Designing a minibinder against CpaE

The target is the Brachybacterium pilus assembly protein CpaE, or possibly one domain of it: MIDIDVARRLRDAGLTWEPSDGDLFAVDTELLRDDAFMLSSMVIERGLGRHGERIFKFNGTTEWALDSIEQHEAIWIPREEQLREALGPAFRSLELREDGHHTVRFRAGPDGAQQEVSAPSAEDAYAGALLVALTAA

The starting design is a helical binder of 69 residues: SREREKREVEIAYYLLKAYVDYQYKVNISDNLEKIKEAKEYVKLLKKSKNAGDYDLAVEYFLKFREVVQ

Here is the predicted structure of the unmutated complex.
């Protein structure tokens, strides 16, 4: 799982979330920002609040003002495959180097310049590449 | 502010309650004593937040986190 601070930076850089069952998220508050939660249809459901905002419902009941998380309060924590999908056609290659580091090569910015990010894991390399691509756009 | 504290604690309550309710549904016997203790902290958190004692509610959230690690 990527660092929740990195996930927050991806959100702030414009990464959009289409919530789906099994997705991980954090809540953007001082108390909760270090804890990951899983979206589950059994316990946590997507819904609309009283004012049309997107919210997460708990236990299928709605005390809309008191019991719900607004989606803008949530930080999506993308999985490795979701990070790769979000990078999309900007992606060029993933290399596992002899030293065990992973290098993601991709195109970013208005000129489409090739860039690279290296990290100890593929997950972190994808996250770094996506952050560069989002902030360069 | 007191409204932000209230909001955080309310969100925490519903997330932790959802976690405990899920654990009971899956009936994982190896964790039942842990989950029973965690459920008591959720009850104490609810009571504290409803009384407007958000500092005490935060203490119960932290005890819950410690138990379920």
């Amino acid at each position: 799982m990527i660092d929740i601070d990195v996930a927050r930076r991806l959100r702030d850089a414009g990464l959009t979330w289409e919530p789906s069952d099994g997705d991980l998220f954090a809540v953007d508050t001082e108390l909760l920002r270090d804890d990951a939660f899983m979206l589950s249809s059994m316990v946590i459901e997507r819904g609309l609040g009283r004012h049309g905002e997107r919210i997460f419902k708990f236990n299928g009941t709605t005390e809309w003002a008191l019991d719900s998380i607004e989606q803008h309060e949530a930080i999506w924590i993308p999985r490795e495959e979701q990070l790769r999908e979000a990078l999309g056609p900007a992606f060029r290659s993933l290399e596992l180097r002899e030293d065990g580091h992973h290098t993601v090569r991709f195109r970013a910015g208005p000129d489409g310049a090739q860039q690279e990010v290296s990290a100890p894991s593929a997950e972190d390399a994808y996250a770094g590449a996506l952050l560069v691509a989002l902030t360069a756009a | 502010s007191r409204e932000r504290e209230k909001r955080e604690v309310e969100i925490a309550y519903y997330l932790l309650k959802a976690y405990v309710d899920y654990q009971y549904k899956v009936n994982i016997s190896d964790n039942l004593e842990k989950i029973k203790e965690a459920k008591e902290y959720v009850k104490l958190l609810k009571k504290s937040k409803n009384a407007g004692d958000y500092d005490l509610a935060v203490e119960y959230f932290l005890k819950f986190r410690e138990v379920v690690q």

The site is made mostly of strands and loops. The binder's first helix lays Ile11, Ala12, Tyr14 and Leu15 across a hydrophobic surface that includes target Val27, Leu32, Phe37, Phe58 and Ile69, then continues toward target Met42 and Val43. Its third helix meets the target loop bearing Leu31 and Asp35. All structures and binding effects here are computed predictions, and none has been measured. Each trial starts from the best design so far, the incumbent, and is compared with it.

1. What does E8H/R65Y do, with a ring replacing a charge on each of these helices? Predicted binding is reduced. Binder Glu8 packs on target Thr29 and Leu31 and hydrogen-bonds to the Glu30 backbone, while binder Arg65 bonds to the Leu31 backbone and forms a salt bridge with target Asp35. Neither replacement keeps a steady contact, and the binder sits differently, suggesting that these polar links help position it.

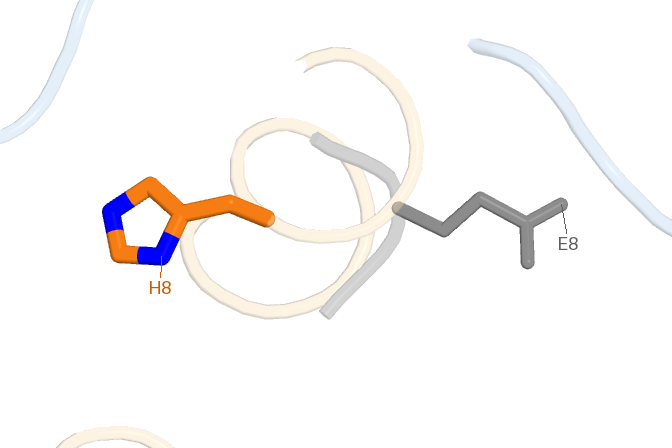
E8H, with the earlier binder laid onto the new pose, shows the old side chain in gray and the new in orange; target residues, blue in the close-ups, are too distant to be drawn. Only one of the repeated predictions is pictured each time, with dashes for its possible hydrogen bonds; a bond that most other predictions lack is treated as absent in the text.

2. How does Y14V/L15K fare, midway along the first helix? Predicted affinity falls sharply, and no reliable pose emerges. In the incumbent, Tyr14 rests on target Phe58 and Asp67, and Leu15 on target Phe37 and Phe58. Valine has less reach than tyrosine, and lysine would bring a charge among aromatic rings, so either could be responsible.

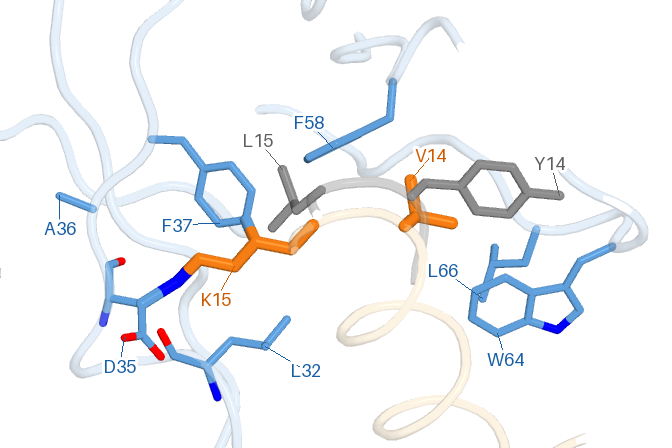
Y14V/L15K is shown with target residues including Phe37, Phe58 and Trp64.

3. What if both replacements are largely hydrophobic, as in I11L/L15Y? The predicted effect is strongly negative. Binder Ile11 fits against target Val27, Leu32 and Ile69, beside the phenylalanines that Leu15 covers, but the variant cannot be placed with confidence. Shape probably matters here as well as hydrophobicity.

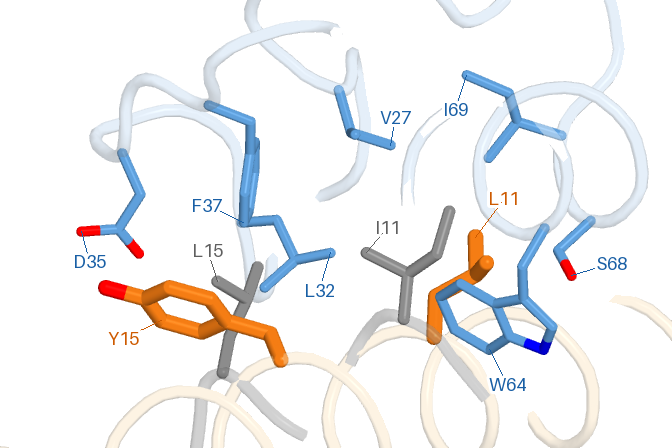
I11L/L15Y appears with target Val27, Leu32, Phe37 and Ile69.

4. And what of smaller side chains, in E10T/L15A? The pair is predicted to be harmful, and the pose becomes uncertain. Binder Glu10 has no steady target contact to lose. The likelier cause is therefore Ala15, which may be too short to fill leucine's place against target Phe37 and Phe58.

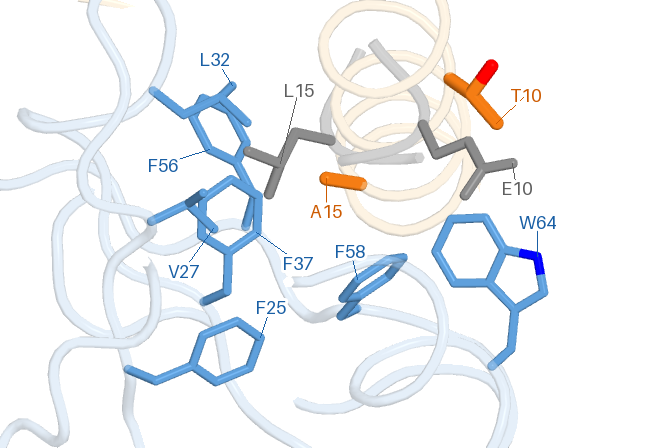
E10T/L15A is drawn with target Phe25, Phe37 and Phe58 among its neighbors.

5. Where does E8I/R65H lead? The modelled interface deteriorates badly, leaving no dependable pose. Isoleucine's side chain cannot make a hydrogen bond like that of binder Glu8 to target Glu30. Histidine, shorter than arginine and usually neutral, is probably a poor substitute for the salt bridge to target Asp35.

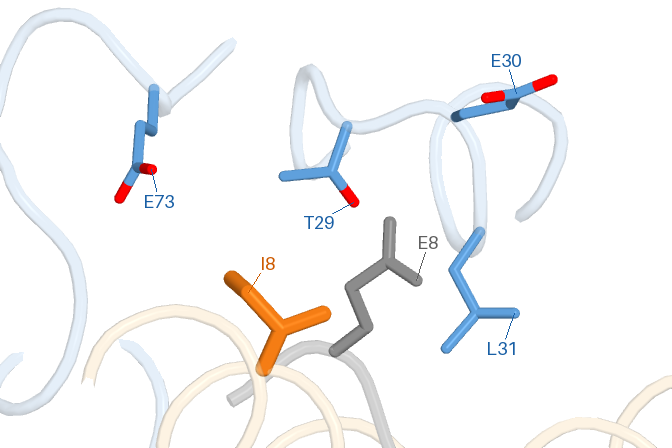
E8I is shown near target Thr29, Glu30 and Leu31.

6. What happens with Y14L alone? Predicted affinity rises substantially, and this design becomes the incumbent. Leu14 keeps the tyrosine's contacts with target Phe58 and Asp67 and adds Ser68. Farther along, binder Ala18 now reaches target Phe58, and binder Tyr22 gains target Met38 and Ser40. Removing the bulky ring may let the helix settle more closely on the site.

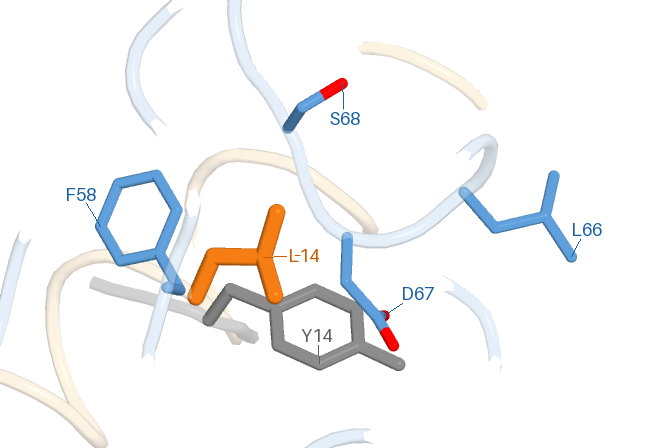
Y14L is shown beside target Phe58, Leu66, Asp67 and Ser68.

7. With Leu14 in place, what comes of R7M/L16S? Predicted binding is greatly reduced, with no convincing placement. Binder Arg7 hydrogen-bonds to the target's Ser68 backbone and pairs with Glu73, while binder Leu16 lies against target Phe37. Methionine lacks the charge and serine the hydrophobic bulk, and their effects cannot be separated.

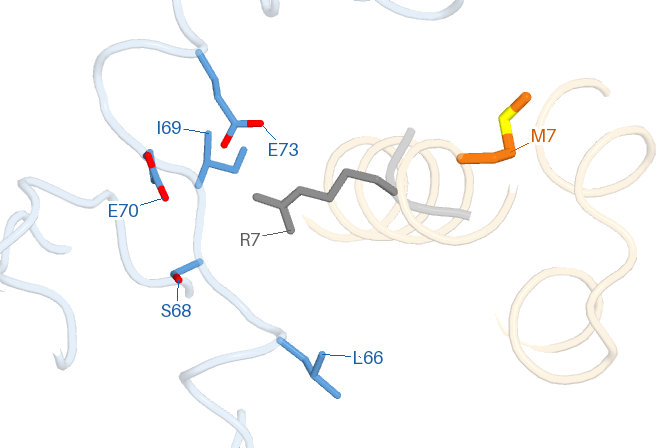
R7M, laid onto the earlier design's pose, appears with target Ser68, Glu70 and Glu73.

8. How does V26L/R65M, on the first and third helices, compare? The predicted effect is heavily negative. Binder Val26 only grazes target Met42, and Leu26 has no lasting contact at all. Met65 still lies against target Asp35 but cannot form arginine's salt bridge, which suggests that length without charge is insufficient there.

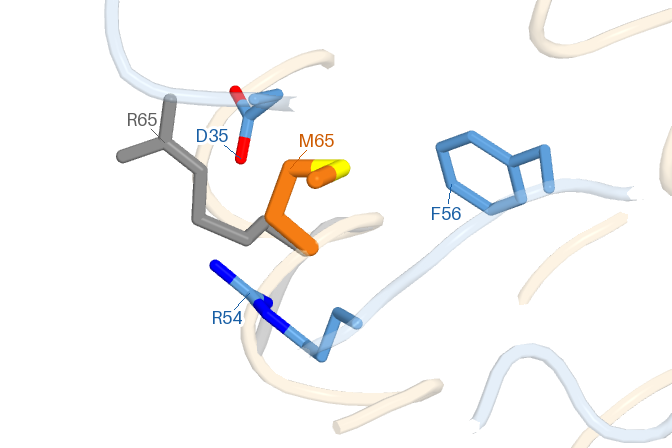
R65M is drawn with target Asp35, Arg54 and Phe56, the earlier binder laid onto the new pose.

9. What about enlarging one side chain and shrinking another, with A12I/F61V? This is predicted to be very harmful, and the binder finds no clear pose. Binder Ala12 and Phe61 both meet target Leu32, with Phe61 also covering Leu31. Isoleucine may crowd a tight spot, while valine may leave these leucines exposed.

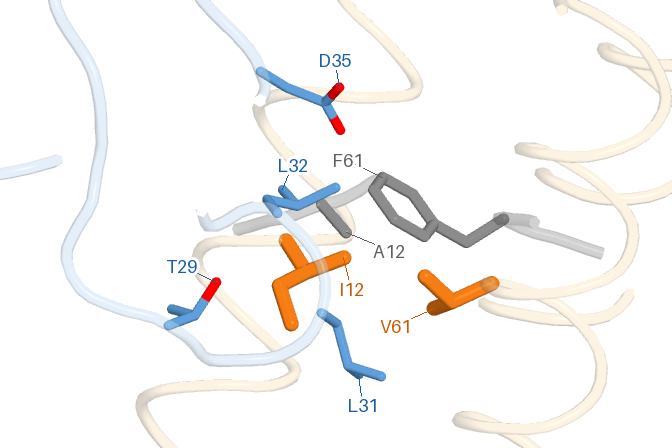
A12I/F61V appears with target Thr29, Leu31, Leu32 and Asp35.

10. What follows from A12L/R65A? Predicted affinity drops steeply, again without a trustworthy pose. Leucine adds bulk where binder Ala12 faces target Leu32, and Ala65 removes the charge facing target Asp35. Both enlargements at position 12 fit the idea of limited room, although each comes with another plausible cause.

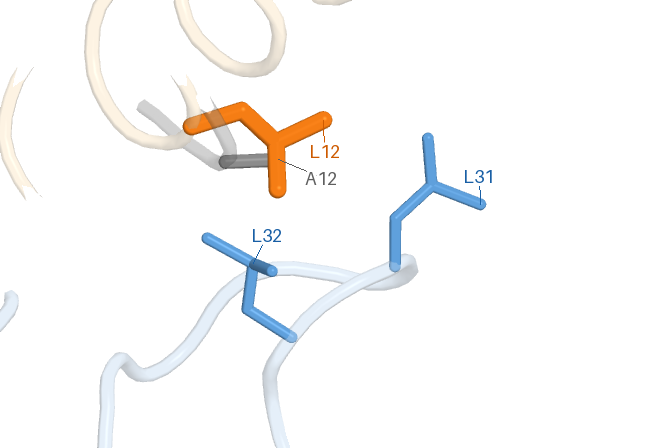
A12L is shown next to target Leu31 and Leu32.

11. How does the first helix respond to R7Y/L14V? The modelled interface deteriorates markedly, and the binder shifts. Tyr7 packs on and hydrogen-bonds to target Glu73, but the salt bridge and the bond to Ser68 disappear. Val14 leaves target Phe58, Asp67 and Ser68 for Trp64. Although binder Glu8 regains its bond to the target's Glu30 backbone, binder Ala18 loses target Phe58, and binder Tyr22 and Lys25 lose target Val43. The shift seems to loosen the helix well beyond the substitutions.

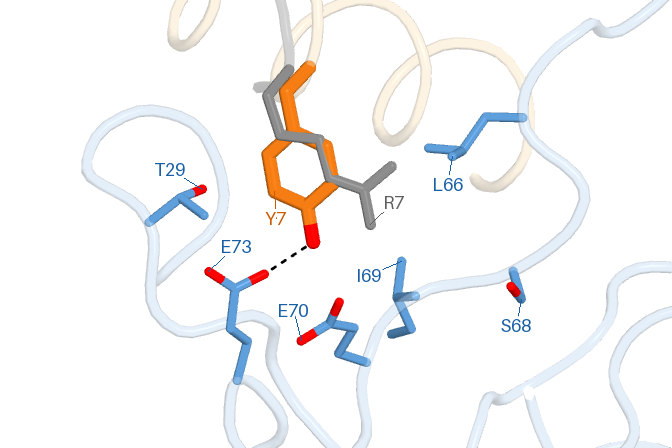
R7Y is drawn with target residues including Ser68, Ile69 and Glu73.

12. What does L14Q/L15I do, changing side chain size very little? Predicted binding is much reduced, and the pose is unresolved. Glutamine puts a polar amide where binder Leu14 meets target Phe58. Isoleucine branches nearer the backbone than Leu15, which in this incumbent nestles among target Phe25, Phe37, Phe58 and Ile69. Either could spoil the fit.

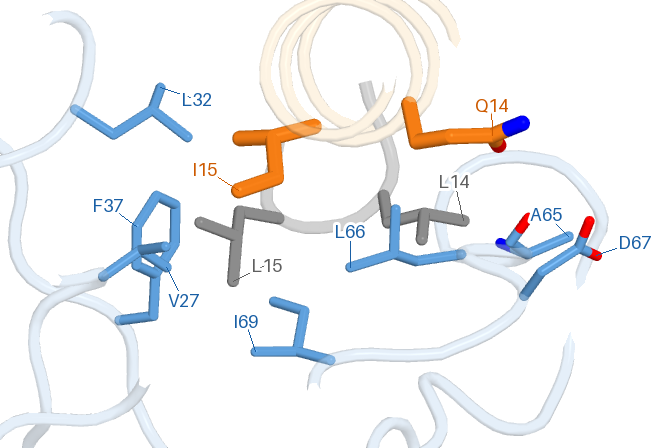
L14Q/L15I appears with target Phe37, Asp67 and Ile69 among the nearby residues.

13. And the single substitution K17I, on the same helix? Its predicted effect is strongly negative. Binder Lys17 just brushes target Asn59, and Ile17 is equally marginal against Gly60 and Thr61. Elsewhere, binder Leu15 gains target Leu32, while binder Leu16 loses target Phe37 and binder Tyr22 loses target Ser40. These modest changes do not explain so large a decline.

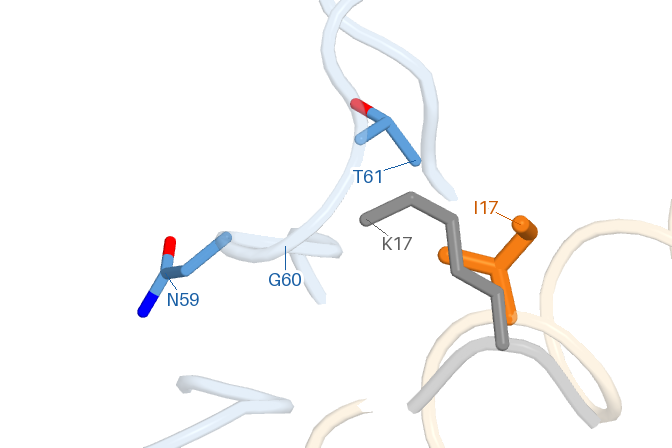
K17I is shown with target Asn59, Gly60 and Thr61.

14. What results when V58T/F61Y adds hydroxyl groups to the third helix? The modelled interface improves, and both substitutions are carried forward. Thr58 still packs on target Leu31. Tyr61 keeps a ring against target Leu31 and Leu32 and adds a hydrogen bond to Asp35. Binder Glu8 also recovers its bond to the target's Glu30 backbone, and binder Val26 packs on target Met42. The tyrosine's bond is a plausible contributor, but neither substitution is tested alone.

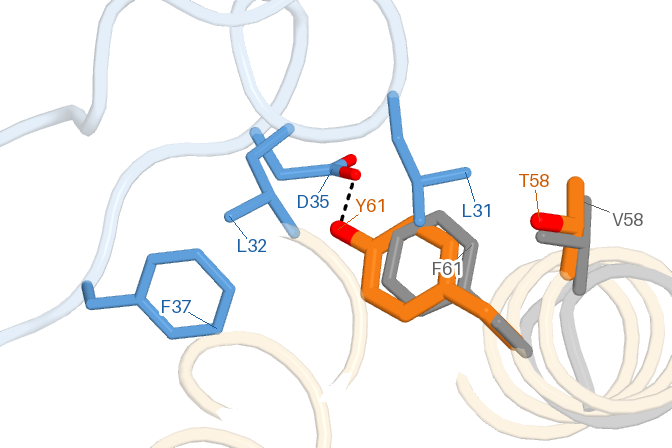
V58T/F61Y is drawn with target Leu31, Leu32, Asp35 and Phe37.

15. What does K25I do, late in the first helix? Predicted affinity falls a long way, and no confident placement remains. Binder Lys25 lays its chain along target Met42 and Val43 and hydrogen-bonds to the Met42 backbone. Isoleucine is shorter and has no polar tip, so it probably cannot do both jobs.

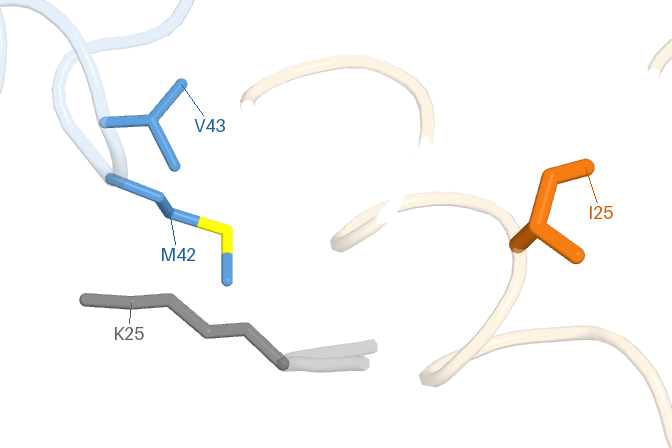
K25I, laid onto the earlier design's pose, appears beside target Met42 and Val43.

16. How does E5K/V9I fare, near the start of that helix? It is predicted to be helpful, and the pair is kept. Binder Glu5 has no steady contact, and Lys5 only skims target Leu31, as do both Val9 and Ile9. The contacts leave the gain unexplained, though trading a negative charge for a positive one may suit this acidic target.

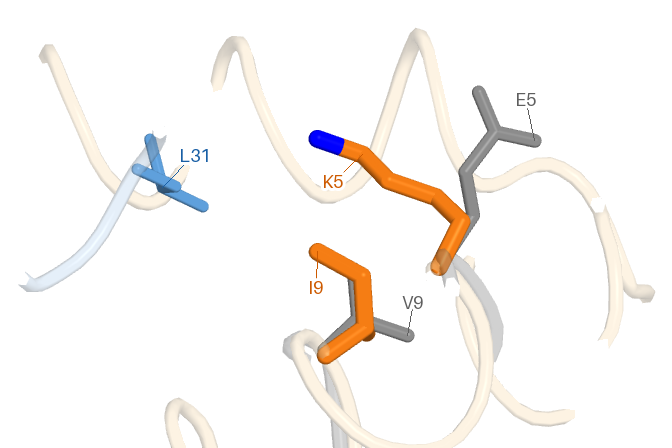
E5K/V9I is shown with target Leu31.

The best design comes from trial 16 and combines E5K/V9I/Y14L/V58T/F61Y. Its modelled interface is confident, and its predicted binding is greatly improved over the start.

Its sequence is: SRERKKREIEIAYLLLKAYVDYQYKVNISDNLEKIKEAKEYVKLLKKSKNAGDYDLATEYYLKFREVVQ

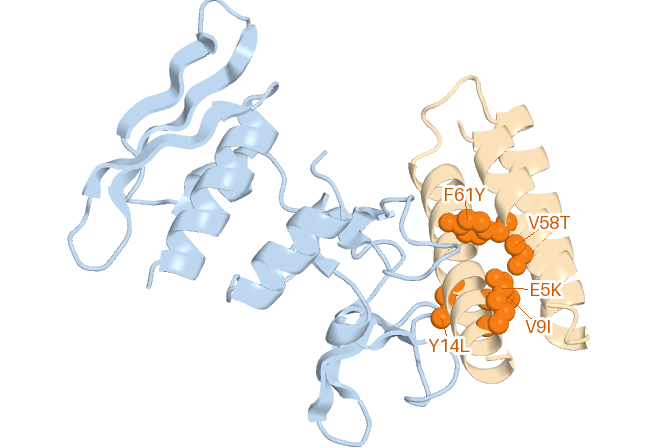
The whole final complex shows the target in pale blue and the binder in pale orange, with side chains that differ from the start as orange spheres.

What, then, does this target want? The predictions favor a closely fitted hydrophobic face on the binder's first helix, with Ile11, Leu14, Leu15 and Leu16 spread over target Val27, Leu32, Phe37, Phe58 and Ile69. Small Ala12 and Ala18 complete that face, and Tyr22 extends it toward target Met42. Leucine in place of tyrosine at position 14 is the only predicted gain traced to a single substitution.

Around this core, the predictions favor polar groups that reach specific partners: binder Arg7 for target Glu73 and the Ser68 backbone, binder Glu8 for the target loop from Thr29 to Leu31, and binder Lys25 for the target's Met42 backbone. On the third helix, Thr58 and Leu62 cover target Leu31, while Tyr61 and Arg65 engage both that leucine and Asp35.

The predictions argue most directly against isoleucine at binder positions 17 and 25. With less certainty, because these substitutions come in pairs, they also disfavor enlarging Ala12, replacing Leu15, putting valine or glutamine at 14, shrinking the ring at 61, and removing the charges at 7, 8 and 65.